Biochemist: How does a small helical protein grip a surface where oily side chains lie among charged residues and exposed backbone? The target is an ABC transporter from Micromonospora, possibly just one domain of it, and the binder has 94 residues.

Target: MKIVEASGLGLRTRRGWVYRDVDLTAEAGALHAVTGPPGSGRSSLLLTLAGRFPHTDGELRRRGSAALGQVAGVHEPDPTLTVAEHIQERLLLLGPVPRRRRQLVPVAAVRARRAYRRDAFAAALASTGCADIPLDPDRYGRDLTPVERQALGLVLAGLSAPNLIVADDVDAGSDAPERAQIWAVLARLAEQGYAVIASARSVEPGVDAVVHRIGDPAPPAHAELTPPARAELAPPAAASAPVVPQAVARDAADAVPACEDAPSAAQEHSTEVNR

Starting binder: MSKFQRRLLKVAEKLKELAKKNKLTKGEREYAESLISDIESGKLTYKSFVEYFREMFMAYEEEKDKGNKVIMQLFMLLLLLYEIFMDDKAEQAQ

In silico complex, binder last:
């Protein structure tokens, strides 16, 4: 099943393209990698594919929901929460937590809450395929290594049972054994039926992933953050309108707009009729 | 005041706090001040917001590997603005 379909996808700014001409089709059960040099638009492309920002050029269709793993500045571990607390917090946000585990006496209530957190942690690891990455449920977010941060992000993303998981910069700050661990987790997520798209500078040898290299070297210019010029704020094309994630059903597998049938027959009967 | 405008104004306050607590470059300060002004004057539209976001994508891509916490926080605030705009569109469709 095709979860993401991108054709000629691009994001244009006044200083040029963040990314352009991206063709990518991600199927359930497949692992995709977006590679390129620093500044090539990898993170921006992942966020676009996940529905967090509309593209400026090309076509994008997504089936179902998308969840983010770790993204710098967007989804990072809270330094004051333990691993288990992150999982419990996410579970509370996703739906009702069984109240029958709420207990009465101070010591018994503390122990019951710890047991609940550990059970939720174990279930999350098992359901997301991260059981082989050693995440200490009592370790605080501030103490996690880069690979542990990635693994926690993937566990949290999987809790919502999305159709698409995106993971950004999965090789950042990691040595070769750690990179192999994270790629193995991503592959296991794909084997479980997720569409998985990860960004990295490169893919480790032997990883079974569809690789999408993006980005030419950016023009040599000092890119300073500036506000948009008011005289240059042009009305965007219709494609700048956001695609609401739940409205992705409008563009499901039949997202070709209203092409009812073969052009010769349908034009005479349906589309040109003024109802 | 609408729920939408209240949410935008809360982001403007977060932008002001970020600018107060950090040493901003000239470009970062101008960006934040322009965005705050557009929010507080009621002139921030979805179309103009998209242009701010386009500029931020370039800065985010260049600075995320360098640990620039200001750019990371600005980027997060823009994603929050995007969410506010999307929620507003969904409410209008109902």

Structural biologist: It has to cover the nonpolar patches without crowding them, and find partners for any polar groups it buries. All the structures and outcomes here are computed, not measured.

Biochemist: What does F57A do in the binder's third helix?

Structural biologist: It is expected to enhance affinity greatly, and this mutant becomes the working design. Phe57 lies against target Leu11, Val18, Ser44 and Phe53, whereas alanine reaches only Phe53. Binder Met58 and Glu61 gain contacts with target Arg15 and Ser44, respectively, so removing the ring may let the helix settle better.

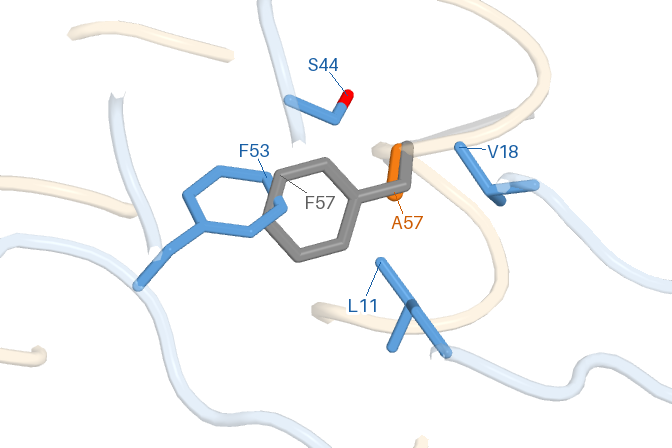
F57A near target Leu11, Val18, Ser44 and Phe53, with the old side chain overlaid in gray, the new one in orange and the target in blue. Only one of the repeated predictions is pictured each time, with dashes for its possible hydrogen bonds; only those that persist from model to model count as bonds in the text.

Biochemist: And E61Y with M76L?

Structural biologist: Computed binding goes down sharply, so neither is kept. Binder Glu61 hydrogen-bonds to the side chain and backbone of target Ser44; tyrosine bonds to the Gly39 backbone instead, and the binder shifts. Binder Leu76 rests on target Val74, which methionine only grazes. The ring may fit this polar spot poorly, but the two effects aren't separated.

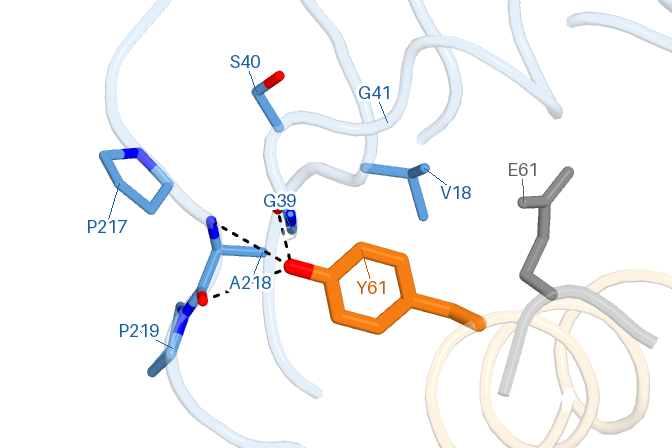
E61Y beside target Val18, Gly39, Gly41 and Ala218.

Biochemist: What about E55L and Y82Q?

Structural biologist: That pair is predicted to destabilize the complex severely and is dropped. Binder Leu55 cannot make glutamate's salt bridge to target Arg14. Binder Gln82 trades tyrosine's contacts with target Arg52, Phe53 and Pro54 for a hydrogen bond to the Gly51 backbone. Losing either the charge pair or the aromatic cover could be responsible.

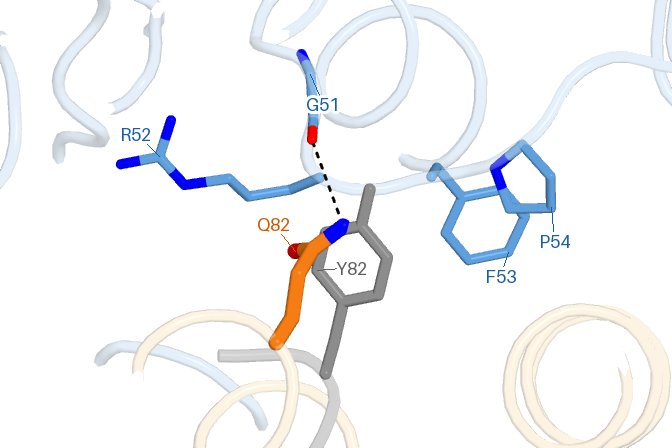
Y82Q with target Gly51, Arg52, Phe53 and Pro54.

Biochemist: Suppose two charges are reversed, with E17K and E61K?

Structural biologist: The mutations are predicted to be harmless, but the working design stays as it is. Binder position 17 has no steady partner either way. Binder Lys61 gives up target Ser44 and bonds to the backbone of Trp17 and Val18. Backbone offers both donors and acceptors, which may explain why either charge is accommodated.

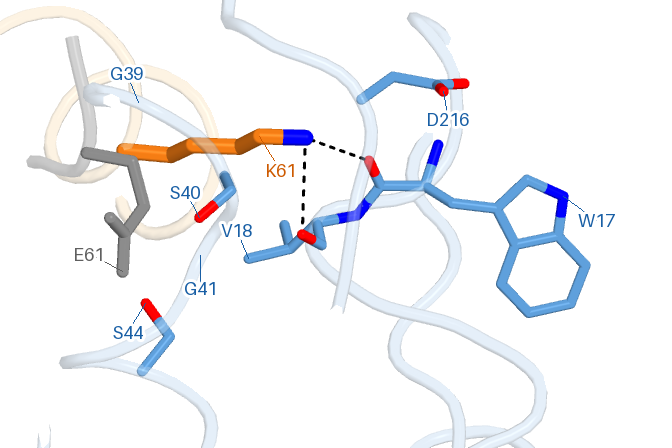
E61K among target Trp17, Val18, Gly39 and Ser44.

Biochemist: How do Y60H, K64R and L74M fare?

Structural biologist: They are predicted to diminish binding greatly, and none is retained. Binder His60 loses tyrosine's hydrogen bond to the backbone of target Ala72. Binder Arg64 keeps lysine's links to target Ser43 and Asp169 and adds a salt bridge to Asp168, still near the like-charged Arg42. Binder Met74 sits more firmly on target Leu225. These mixed changes single out no cause.

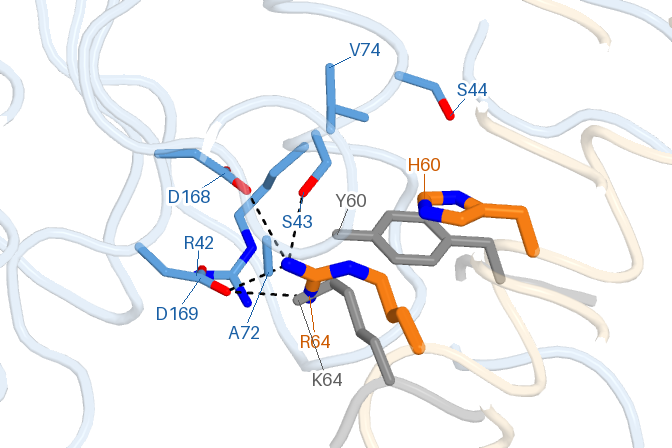
K64R and Y60H near target Arg42, Ser43, Ala72, Asp168 and Asp169.

Biochemist: And R54A, E62K and L78I?

Structural biologist: This mutant is predicted to boost binding and becomes the working design. Binder Arg54 bonds to the backbone of target Arg12; alanine instead nestles against Leu11 and Thr13. Neither Lys62 nor Ile78 of the binder has a steady partner. As the pose shifts, binder Val50 meets target Pro54, and binder Glu55 pairs with target Arg15. Less bulk at 54 may allow this, though that mutation isn't isolated.

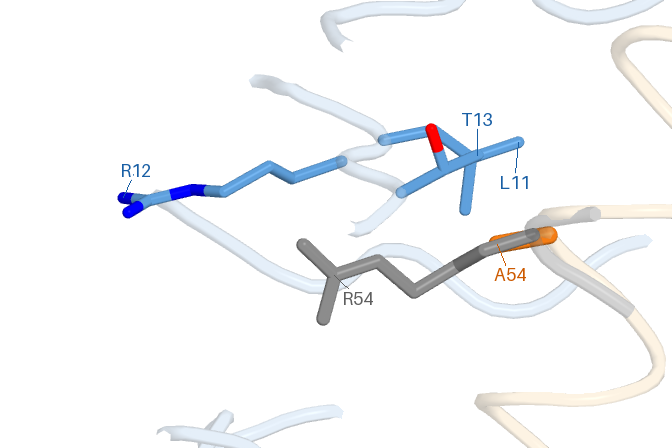
R54A overlaid beside target Leu11, Arg12 and Thr13.

Biochemist: What happens with K43Y, E55Y and E61N?

Structural biologist: They are expected to reduce affinity, so they are set aside. Binder position 43, in a loop, only skims the target either way. Binder Tyr55 lies along target Thr13, Arg15, Pro227 and Pro228 but forfeits the salt bridge. Binder Asn61 still bonds to the side chain of target Ser44, but no longer to the Ser43 and Ser44 backbone. The added packing may not repay those polar losses.

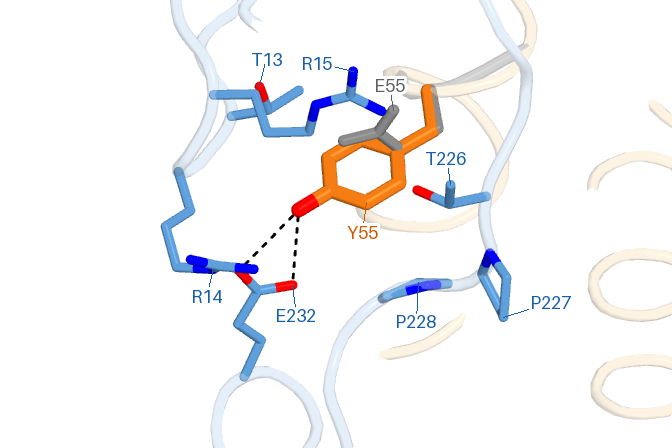
E55Y overlaid near target Thr13, Arg15, Pro227 and Pro228.

Biochemist: What of F75V with K89V, in the fourth helix?

Structural biologist: Computed binding holds about level, and neither is adopted. Binder Phe75 covers target Phe53 and Val74, while valine hardly reaches Val74. Binder position 89 loses only a glancing contact. The binder takes a different pose, however, so the ring isn't necessarily dispensable in the previous one.

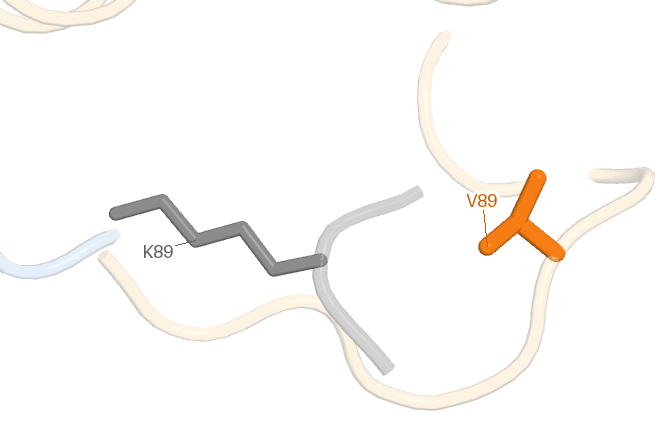
K89V in overlay, with no target residue near enough to draw.

Biochemist: And D38Y with F53A?

Structural biologist: Together they are predicted to stabilize the complex, and both join the working design. Binder Tyr38 exchanges aspartate's salt bridge to target Arg230 for contact with Glu232. Binder Ala53 still touches the target's Phe53 and Pro54, while binder Ile78 now reaches that same phenylalanine and binder Met72 meets target Gly73. A smaller side chain may let its neighbors approach.

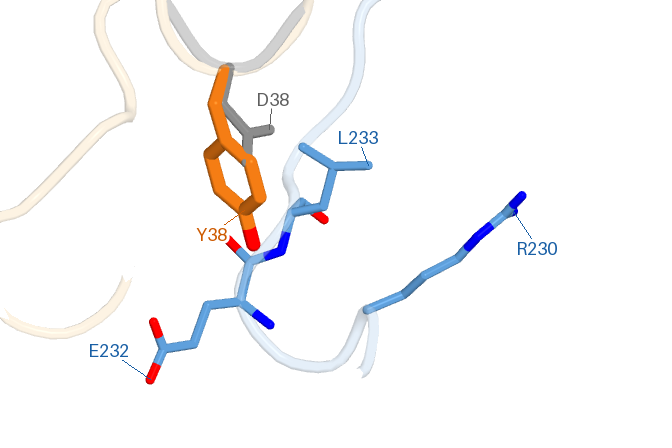
D38Y overlaid beside target Arg230, Glu232 and Leu233.

Biochemist: What if Y31F accompanies the reversion K62E?

Structural biologist: Predicted affinity is about the same, and the working design stands. Either ring at binder position 31 rests on target Leu225, so the hydroxyl seems unnecessary. Binder Lys62 by now bonds to the backbone of target His222, and glutamate loses that link at no apparent cost.

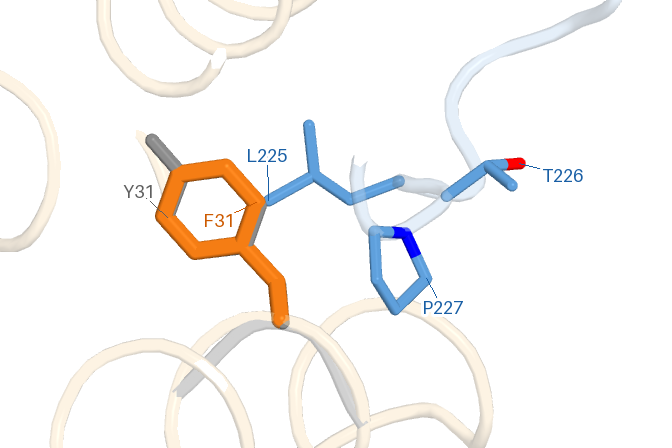
Y31F overlaid next to target Leu225, Thr226 and Pro227.

Biochemist: How about S48R, D88H and K89Q?

Structural biologist: They are predicted to be neutral and aren't carried forward. Binder Arg48 brushes the target around Glu232, much as serine does, and binder positions 88 and 89 have no lasting contact before or after.

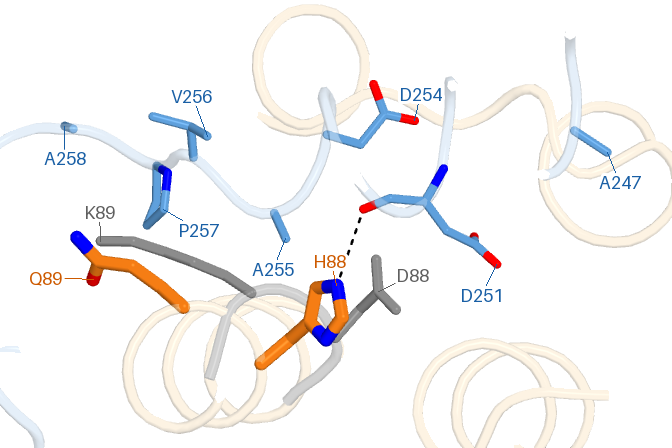
K89Q and D88H with target Asp251, Asp254 and Val256.

Biochemist: And E55D alone?

Structural biologist: Computed binding hardly moves, so glutamate stays. Binder Asp55 loses contact with target Thr13 but keeps the Arg15 salt bridge and adds one to Arg14. Charge may matter more than length here, which also fits the leucine and tyrosine mutants.

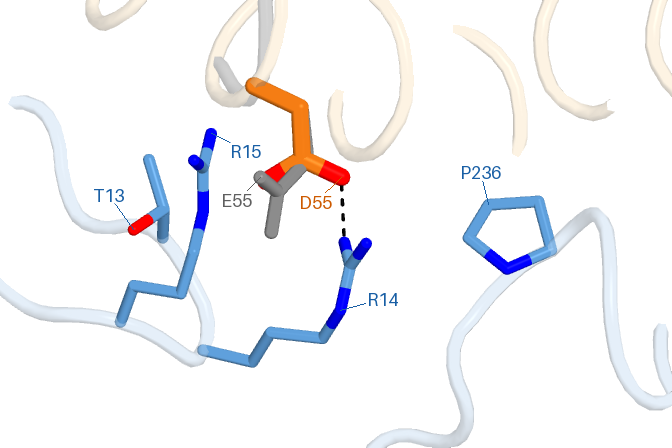
E55D overlaid near target Thr13, Arg14 and Arg15.

Biochemist: What does the reversion Y38D do alongside E83V?

Structural biologist: It is expected to leave affinity much the same, and neither mutation is kept. Binder Asp38 loses tyrosine's contact with target Glu232, and binder position 83 has no steady partner either way. This hints that F53A matters more than D38Y in their shared mutant.

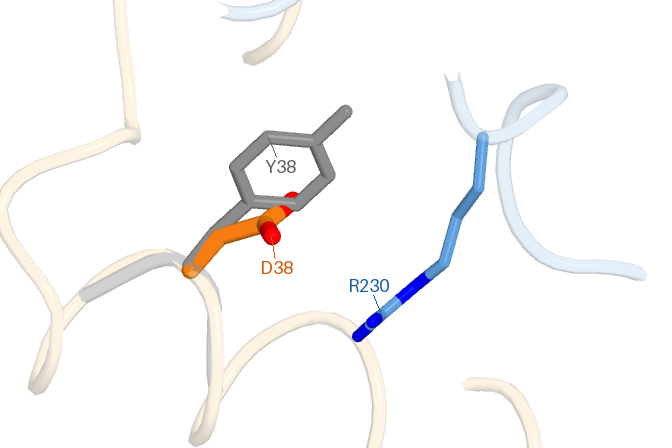
Y38D overlaid beside target Arg230.

Biochemist: And G27A with Y60Q?

Structural biologist: The pair is predicted to be harmless, though it isn't adopted. Binder Ala27 leans on target Glu224, which glycine only grazes. Binder Gln60 loses the bond to target Ala72, so that loss alone probably doesn't explain the mutant containing His60.

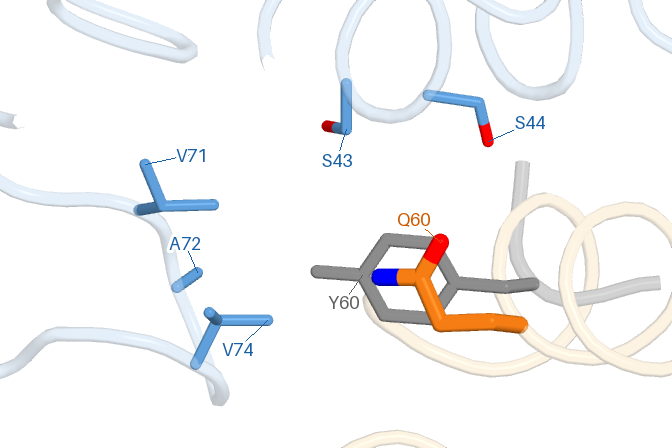
Y60Q near target Ser43, Ser44 and Ala72.

Biochemist: What about M86Y?

Structural biologist: Predicted binding is essentially unchanged, and methionine remains. Binder Met86 just reaches target Val256, and tyrosine is equally loose against Val248 and Arg250, presumably burying little surface.

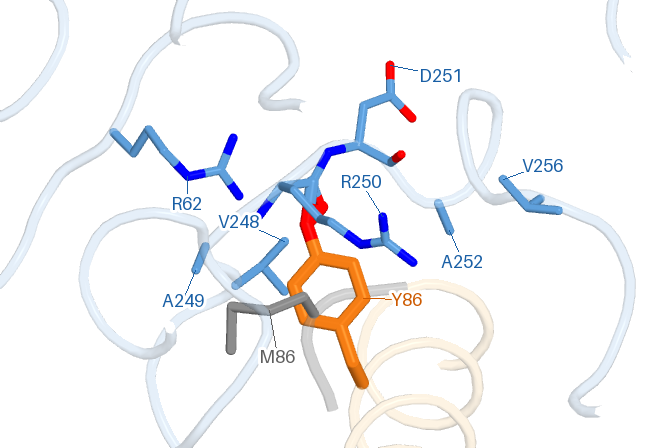
M86Y with target Val248, Arg250 and Val256.

Biochemist: And T25H, E51V and M86N?

Structural biologist: The complex is predicted to be about as stable, so none is taken up. Binder Val51 keeps glutamate's contact with target Pro228 and adds Glu232 and Leu233. Binder His25 loses a faint touch on target Glu224, and binder position 86 stays peripheral. The extra contacts bring no evident net gain.

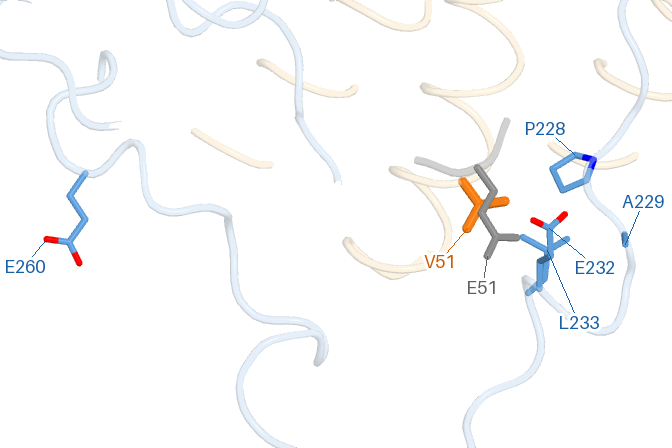
E51V beside target Pro228, Glu232 and Leu233.

Biochemist: Which design comes out best overall?

Structural biologist: The one carrying D38Y, F53A, R54A, F57A, E62K and L78I, whose computed binding is far better than the starting binder's.

Its sequence: MSKFQRRLLKVAEKLKELAKKNKLTKGEREYAESLISYIESGKLTYKSFVEYAAEMAMAYEKEKDKGNKVIMQLFMLILLLYEIFMDDKAEQAQ

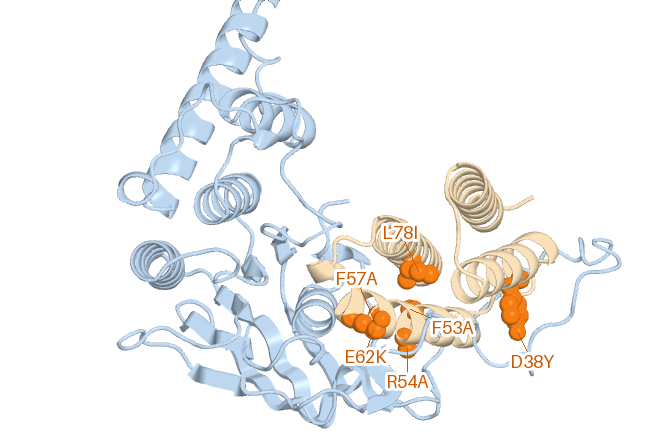
The final complex, with the target in pale blue, the binder in pale orange and side chains that differ from the start as orange spheres.

Biochemist: So what does this target want from a binder?

Structural biologist: The predictions favor small side chains where the third helix faces target Leu11, Val18, Phe53 and Pro54. The case is clearest for alanine at binder position 57; those at 53 and 54 come from combined mutations. They also favor an acid at binder position 55, near target Arg14 and Arg15, and a long, flexible hydrogen-bonding residue at 61, either glutamate or lysine. Around these, the modelled interface places binder Phe75, Leu79 and Tyr82 against target Phe53, a ring at binder position 31 on target Leu225, and binder Lys64 by target Ser43 and Asp169.

The predictions argue against phenylalanine at binder position 57. Less certainly, because the mutations come in groups, they disfavor uncharged residues at 55, tyrosine or asparagine at 61, losing the ring at 82, and combining His60, Arg64 and Met74.